# Substitutions in a minibinder against the molybdopterin synthase catalytic subunit

The target was the metazoan molybdopterin synthase catalytic subunit.

Target sequence: MFKTYLNEFMLTLTKEKLDVETALKFVVLPTTGGTSIFVGTTRNNFQNRNVVTLFYEAYEPMAKSEMLKISLEAQKKFNVARICIMHRLGEVPIAESSIIIACSSEHRSNAINAVEFLINELKSKVPIWKKEIYAEGDFTWKENPEVFWKC

Starting binder: MTEEEEVEFFQGKTLEELKEYFQKYRKEGNHEKPLFLIIHLAFKKLGKKDNPEKNVAKVLGISEKEVKEYRRRMRG

Backbone model:
């Protein structure tokens, strides 16, 4: 489990269930009038297949470093007061949260724009990946094994 | 090798060396985690200029379809 607490950032990689109230309580200050929060959850399907759960892995040292870099960039670009990024590793069942991003600012637009920026930067720069686990079970792998990159 | 050592090791590689390790690990199998690291590092080294998925595919000697599937699994 990784946490960093620069005065204005809470950046967490954890196998434990994420708690949105923790993120909210961290980012709100007496001087902040706007807070924006994104919560990503496991959906029950992908490409017309029933997803049972997602499994997340990361290169944690690099993921921690990149999460800090994008948070510093977001703070500078959008003048937000605090940033919380929580990403769950390991198994994330249906409807449970894989990610929480919270930003606070004096005015709401900065917080909203910062959250959108961080979502996009996480996708492109932070080495966290997922694997879908489907309901289709043993029948599929025994009779028709799929090779992920068979082309 | 620890995750810290593995990251430092591959961060020190050229794109051609990353290609060599990527192809070796694909052939051996059971190296999914370092394959993701190499893909990530290739994107980082090539940047966002022009068509990054096409550029990574060319450099690593794999299809754009395969790169897109890695990217889809990389948080989005």
């Amino acid at each position: 489990m990784f946490k960093t607490y620069l005065n204005e950032f809470m950046l967490t990689l954890t196998k434990e269930k994420l708690d949105v109230e923790t993120a909210l309580k961290f980012v709100v200050l007496p001087t902040t009038g706007g807070t924006s929060i994104f919560v990503g959850t496991t959906r029950n399907n992908f490409q017309n297949r029933n997803v049972v759960t997602l499994f997340y892995e990361a290169y944690e040292p690099m993921a921690k470093s990149e999460m800090l870099k994008i948070s510093l960039e977001a703070q500078k670009k959008f003048n937000v007061a605090r940033i919380c990024i929580m990403h769950r590793l390991g198994e994330v069942p249906i409807a449970e949260s894989s990610i929480i991003i919270a930003c606070s600012s004096e005015h709401r637009s900065n917080a909203i724009n910062a959250v959108e920026f961080l979502i996009n930067e996480l996708k492109s720069k932070v080495p966290i990946w997922k694997k879908e686990i489907y309901a289709e079970g043993d029948f599929t792998w025994k009779e028709n094994p799929e090779v992920f990159w068979k082309c | 090798m620890t995750e810290e050592e593995e990251v430092e090791f591959f961060q020190g590689k050229t794109l051609e060396e990353l290609k060599e390790y990527f192809q070796k690990y694909r052939k051996e199998g059971n190296h999914e985690k370092p394959l993701f690291l190499i893909i990530h590092l290739a994107f980082k080294k090539l940047g966002k200029k022009d068509n990054p998925e096409k550029n990574v595919a060319k450099v690593l000697g794999i299809s754009e379809k395969e790169v897109k599937e890695y990217r889809r699994r990389m948080r989005g």

All structures and outcomes described here were predicted by computation, and none was measured.

## 1. E66V + E69I

With E66V + E69I, the binder ranked about level with the start. V66 reached target V147 and F148, where the glutamate had lacked a steady partner, and I69 kept target F148 while adding N144 and V147. The extra nonpolar contact brought no evident benefit, and the starting binder remained the working design.

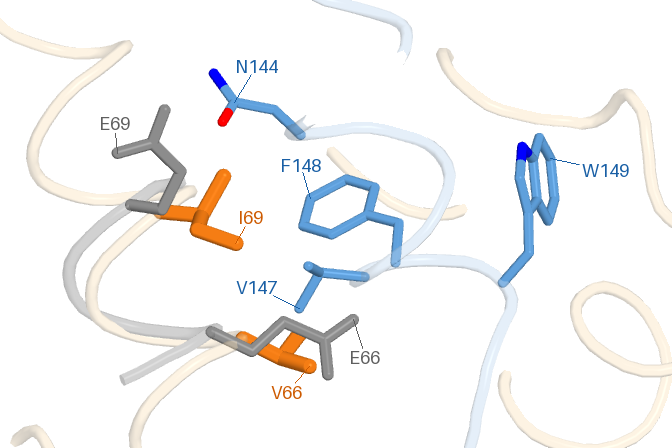
E66V + E69I beside target N144, V147 and F148, with old side chains gray, new ones orange and target residues blue. Each close-up shows one of several predicted models, with close polar atoms joined by dashes; the text follows the consensus of the predictions, so the two can differ.

## 2. L37N + E69F

L37N + E69F ranked far worse and was dropped. Binder L37 had rested against target Y59, and E69 against target F148, but the variant could not be placed reliably. A polar amide may have been a poor partner for the Y59 ring, although neither substitution was tested alone.

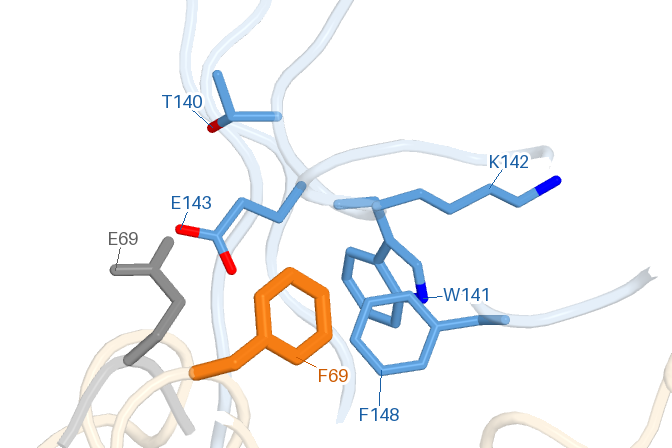
E69F near target W141, K142, E143 and F148.

## 3. P34M + G76F

P34M + G76F left the ranking essentially unchanged and was not kept. Binder residue 34 only grazed target Y59 in either form. F76 settled against target F38, I99, I119, L122 and K123, where glycine had made little contact. The contacts did not explain why covering this largely hydrophobic patch earned nothing.

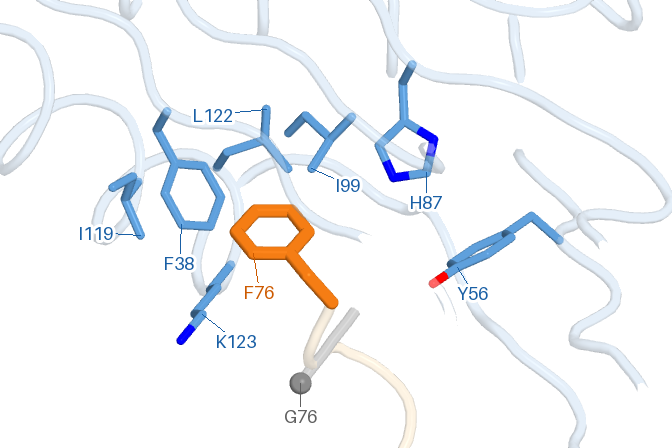
G76F among target F38, I99, I119, L122 and K123, with the old binder overlaid on the new pose.

## 4. E3D + V7I + H40F

E3D + V7I + H40F ranked better and became the working design. D3 stayed against target Y59 and P61 but gave up a hydrogen bond to the E60 backbone. The larger I7 added target P61 to Y59 and M62. F40 lay along target S124 to P127, without the histidine's M62 contact or its hydrogen bond to the K125 backbone. Improved nonpolar fit may have outweighed the lost bonds, but no single substitution could be credited.

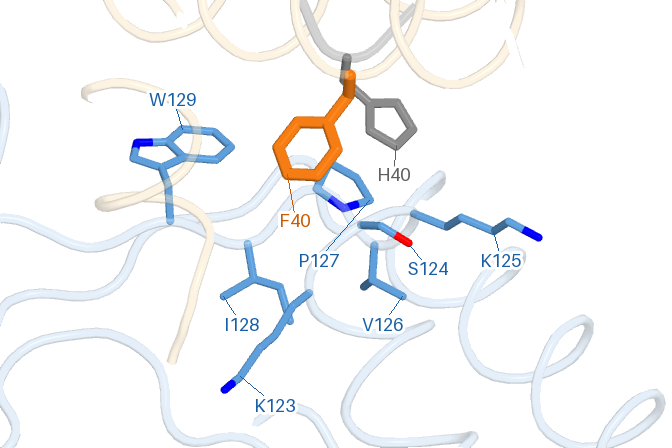
H40F beside target S124, K125, V126 and P127.

## 5. N30H + K33W

The design carrying N30H + K33W ranked far worse and was discarded. Binder N30 had touched target E146, while K33 had lain against target Y59 and W129, its backbone hydrogen-bonded to Y59. No dependable arrangement emerged for the variant, possibly because a bulky indole could not fit where the slender lysine had.

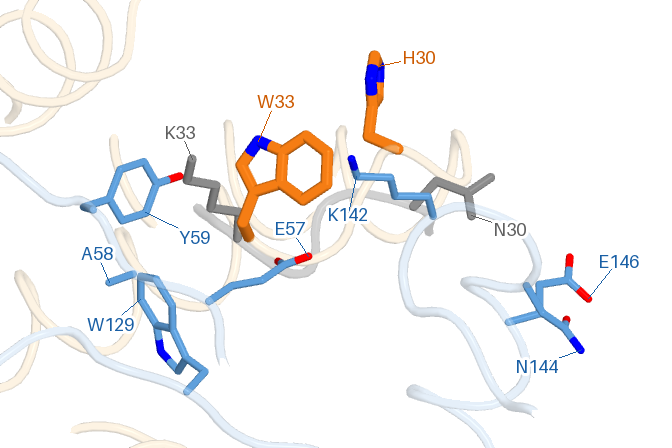
N30H + K33W near target Y59, W129 and E146.

## 6. E6V + N30Y + R72S

E6V + N30Y + R72S ranked worse and was set aside. V6 touched target Y59 and W149 but could not supply the glutamate's hydrogen bond to Y59, and Y30 lost target E146. The short S72 gave up both the arginine's contact with target F46 and its salt bridge to E132. The binder also shifted, and any of these changes could have contributed.

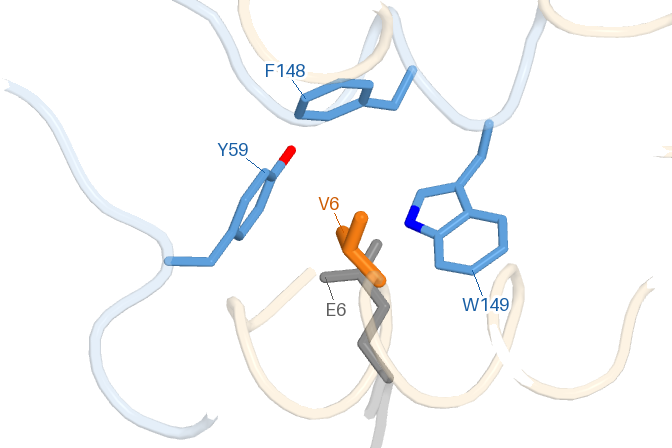
E6V beside target Y59, F148 and W149.

## 7. K33I

On its own, K33I ranked far worse, so lysine stayed. The complex, previously showing binder K33 against target Y59 and W129, could no longer be modelled with confidence. Isoleucine is shorter, uncharged and branched near the backbone, which suggested that this aromatic site needed more than hydrophobicity.

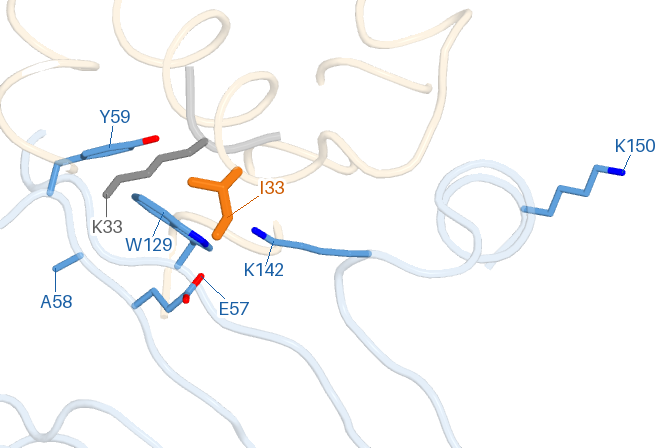
K33I beside target E57, A58, Y59 and W129.

## 8. E32Q + K33M

E32Q + K33M ranked worse and was not adopted. Q32 removed a negative charge from beside target E57. M33 preserved the lysine's contacts and backbone hydrogen bond, and also touched target E57 and A58. A flexible, unbranched chain thus appeared to fit. Losing the positive charge near target E57 was a plausible cost, though E32Q may have shared responsibility.

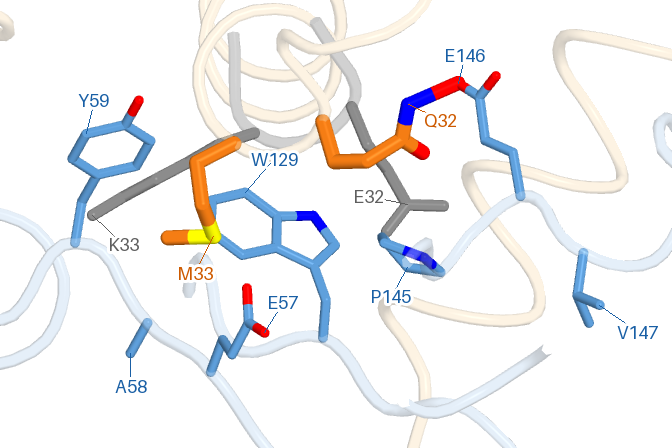
E32Q + K33M near target E57, A58, Y59 and W129.

## 9. R73Y

R73Y made the binder rank worse, and arginine was retained. Y73 kept the hydrogen bond between its backbone and that of target K130, and it touched target E132. However, the bond from the arginine side chain to the K130 backbone disappeared, and the ring's new contact apparently did not compensate.

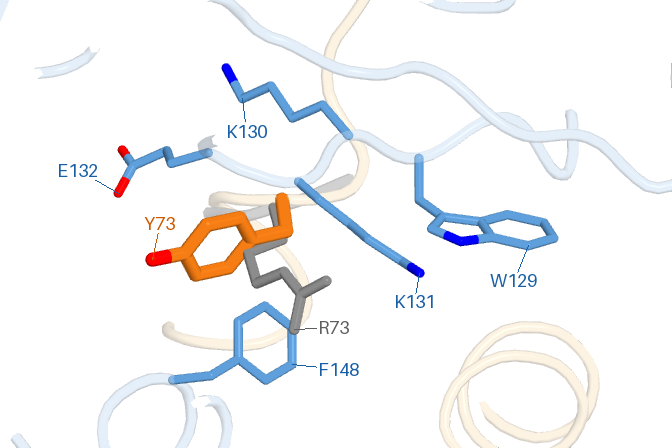
R73Y beside target K130, K131 and E132.

## 10. D3H + E4F + L37D

D3H + E4F + L37D ranked far worse and went no further. Binder D3, E4 and L37 had together covered target Y59 and P61, whereas the variant found no convincing position. A carboxylate at residue 37 would be costly to bury against Y59. That reading agreed with design 2, although both designs included other substitutions.

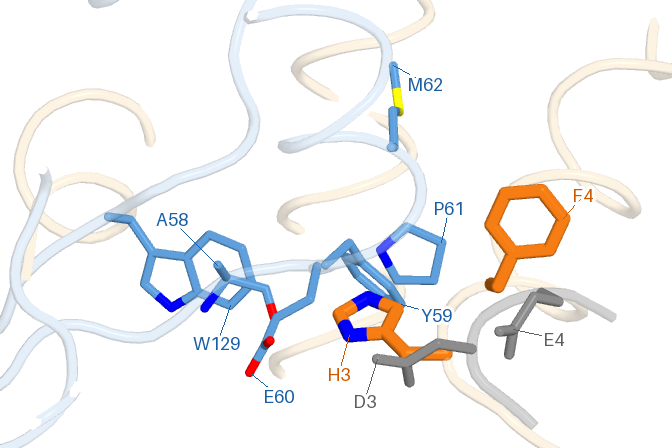
D3H + E4F near target Y59, E60 and P61, with the variant overlaid on the earlier pose.

## 11. K33R

The single substitution K33R ranked better and was carried forward. R33 kept the contacts with target Y59 and W129 and the backbone hydrogen bond to Y59. It added a salt bridge to target E57 and restored a hydrogen bond to the A58 backbone that had vanished in design 4. Arginine probably suited the site because its unbranched chain fitted beside the rings while its guanidinium group reached both polar partners.

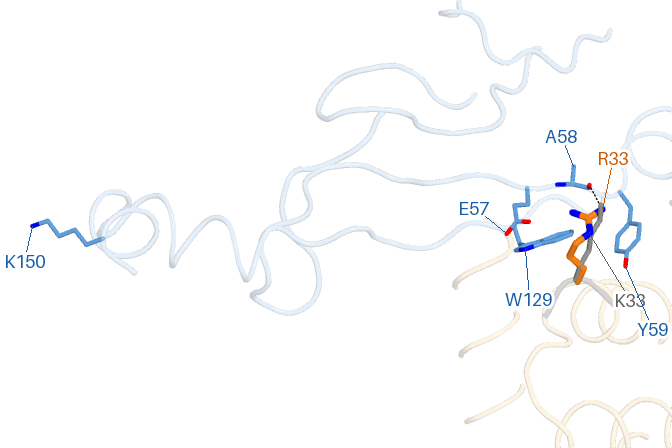
K33R among target E57, A58, Y59 and W129.

## 12. E32L + P34E + K48I

Against the new working design, E32L + P34E + K48I ranked far worse and was rejected. Neither L32 nor I48 held a steady contact, and E34 merely brushed target Y59, as proline had. Although the like-charge pairing of binder E32 with target E57 was gone, so was the salt bridge from binder R33 to E57. The harm may therefore have been indirect.

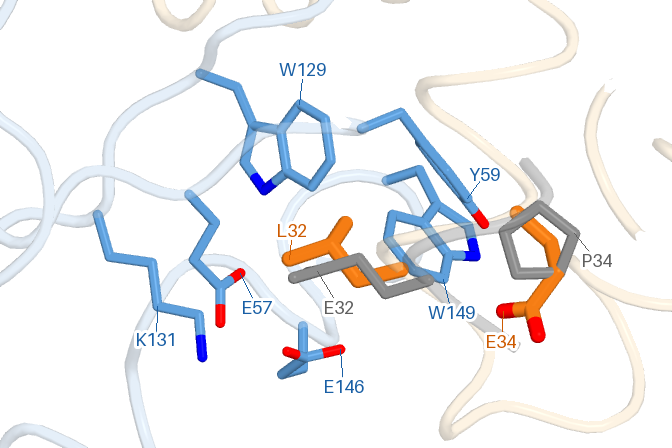
E32L + P34E near target E57, Y59, W129 and K131.

## 13. F36Q

F36Q alone ranked far worse, leaving phenylalanine in place. Q36 still touched target W129, but a polar amide was presumably a poor replacement for an aromatic ring against the indole. Elsewhere, binder R72 lost its backbone hydrogen bond to target K130.

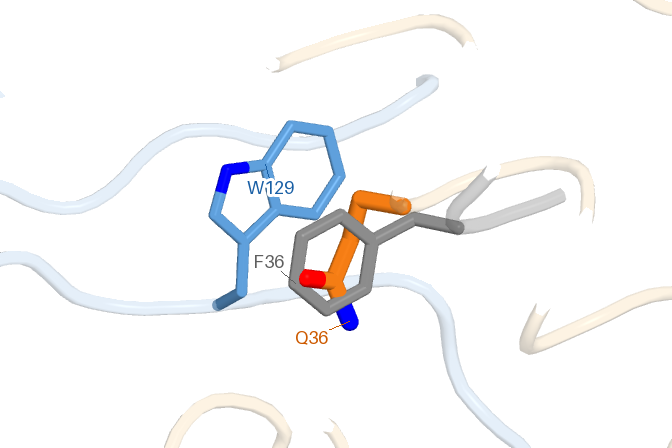
F36Q beside target W129.

## 14. R73E

The charge reversal R73E ranked far worse and was not kept. As with tyrosine, the backbone pairing with target K130 survived while the side-chain hydrogen bond did not. Glutamate cannot donate to a backbone carbonyl and may repel it, which could explain the larger penalty. A new salt bridge from binder E32 to target K131 did not rescue the design.

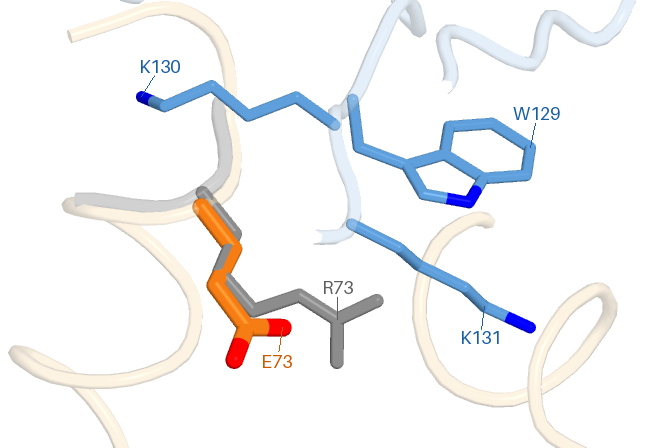
R73E beside target W129, K130 and K131.

## 15. F36H + K44R + R72Y

F36H + K44R + R72Y ranked far worse and was abandoned. H36 still met target W129, and R44 preserved the salt bridge to target E66 while adding M62. Y72 lost the arginine's interactions with target F46 and E132 and its backbone bond to K130, and the binder moved. Designs 6 and 13 made residues 72 and 36 the likelier causes, without settling the matter.

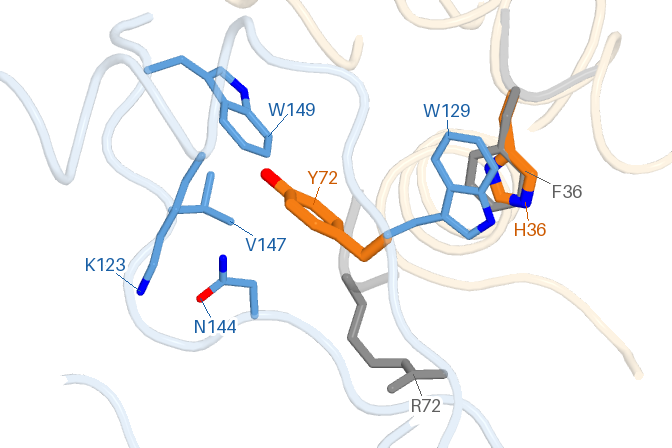
F36H + R72Y near target K123 and W129, with the old binder overlaid on the new pose.

## 16. D3W + R72L

With D3W + R72L, the binder ranked far worse, and the working design stood. No trustworthy placement was obtained. Leucine could not reproduce the salt bridge from binder R72 to target E132, and tryptophan may have crowded target Y59 and P61, where D3 had sat. The two effects could not be separated.

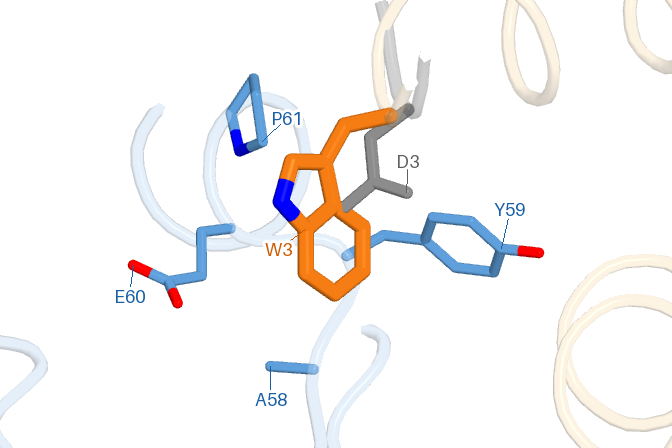
D3W beside target Y59, E60 and P61.

## 17. R33K + F36V + K45G

R33K + F36V + K45G ranked far worse and was discarded. Its position on the target was uncertain. It undid the favorable arginine of design 11 and shrank the side chain facing target W129. Binder K45 had no steady target partner, but glycine there may have destabilized the third helix, which carried all three residues.

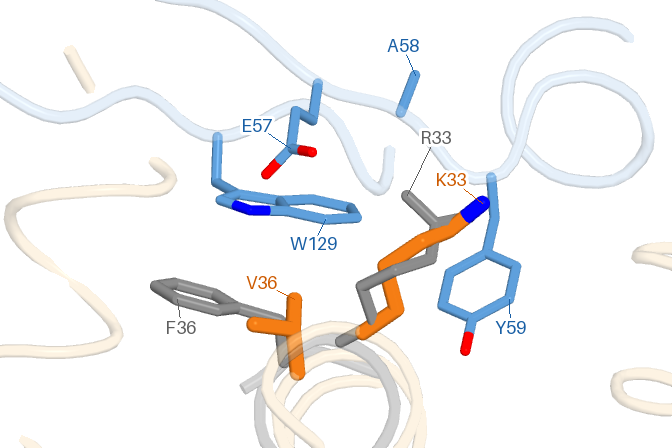
R33K + F36V near target E57, A58, Y59 and W129.

## 18. E6F + F40S

E6F + F40S ranked better and was adopted. F6 stayed against target Y59, trading the glutamate's hydrogen bond for contact between aromatic side chains. S40 touched only target K125 and P127, where phenylalanine had spanned S124 to I128. Meanwhile, binder F43 reached target S124, binder K44 pressed against target E66, and binder R71 hydrogen-bonded to the target N120 backbone. The smaller residue 40 may have let its neighbors settle closer, but the gain could equally have come from F6.

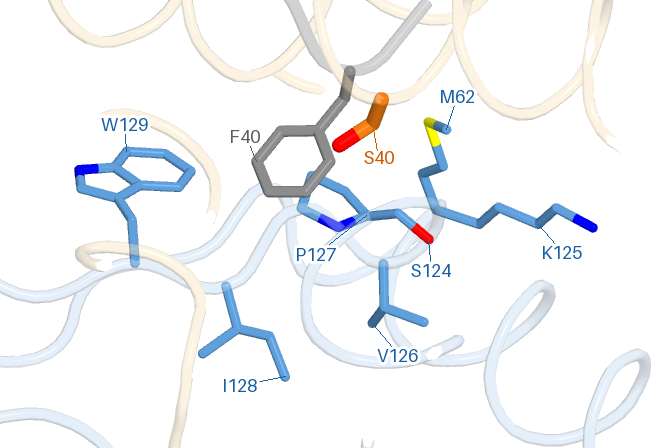
F40S beside target S124, K125, V126 and P127.

## What the predictions favored

Design 18 was the best overall and ranked far better than the start. It carried E3D + E6F + V7I + K33R + H40S, and its interface was predicted with confidence.

Final binder: MTDEEFIEFFQGKTLEELKEYFQKYRKEGNHERPLFLIISLAFKKLGKKDNPEKNVAKVLGISEKEVKEYRRRMRG

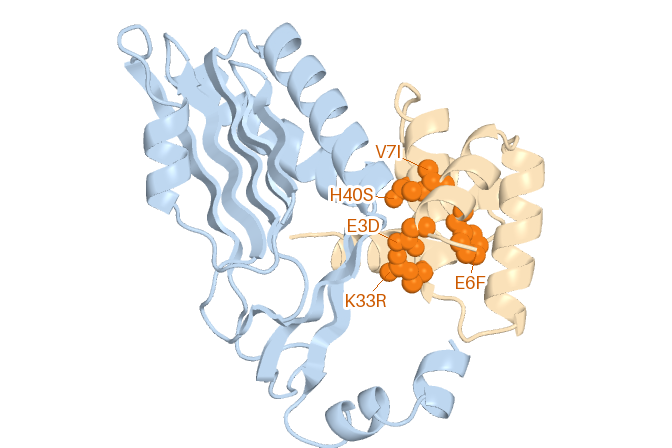
The whole final complex, with the target pale blue, the binder pale orange and side chains that differ from the start as orange spheres.

The predictions favored nonpolar cover for target Y59, P61, M62 and W129, supplied by binder F6 and I7 on the first helix and F36, L37 and L41 on the third. The evidence was clearest for phenylalanine at 36, since the others were changed only in combination or not at all. Binder position 40 did not require a large side chain.

Around this surface, the predictions favored long, positively charged binder side chains with specific partners. R33 joined target E57 and the A58 backbone, and R73 bonded to the target K130 backbone, both preferences being supported by single substitutions. Binder R72 paired with target E132 and binder K44 with target E66, though their contributions were not isolated.

The changes to avoid were glutamine at binder position 36, isoleucine at 33, and tyrosine or glutamate at 73. Designs with other uncharged residues at 33, polar residues at 37 or replacements for R72 also ranked worse, always alongside other substitutions. Added hydrophobic contact near target F148 or I99 brought no predicted advantage.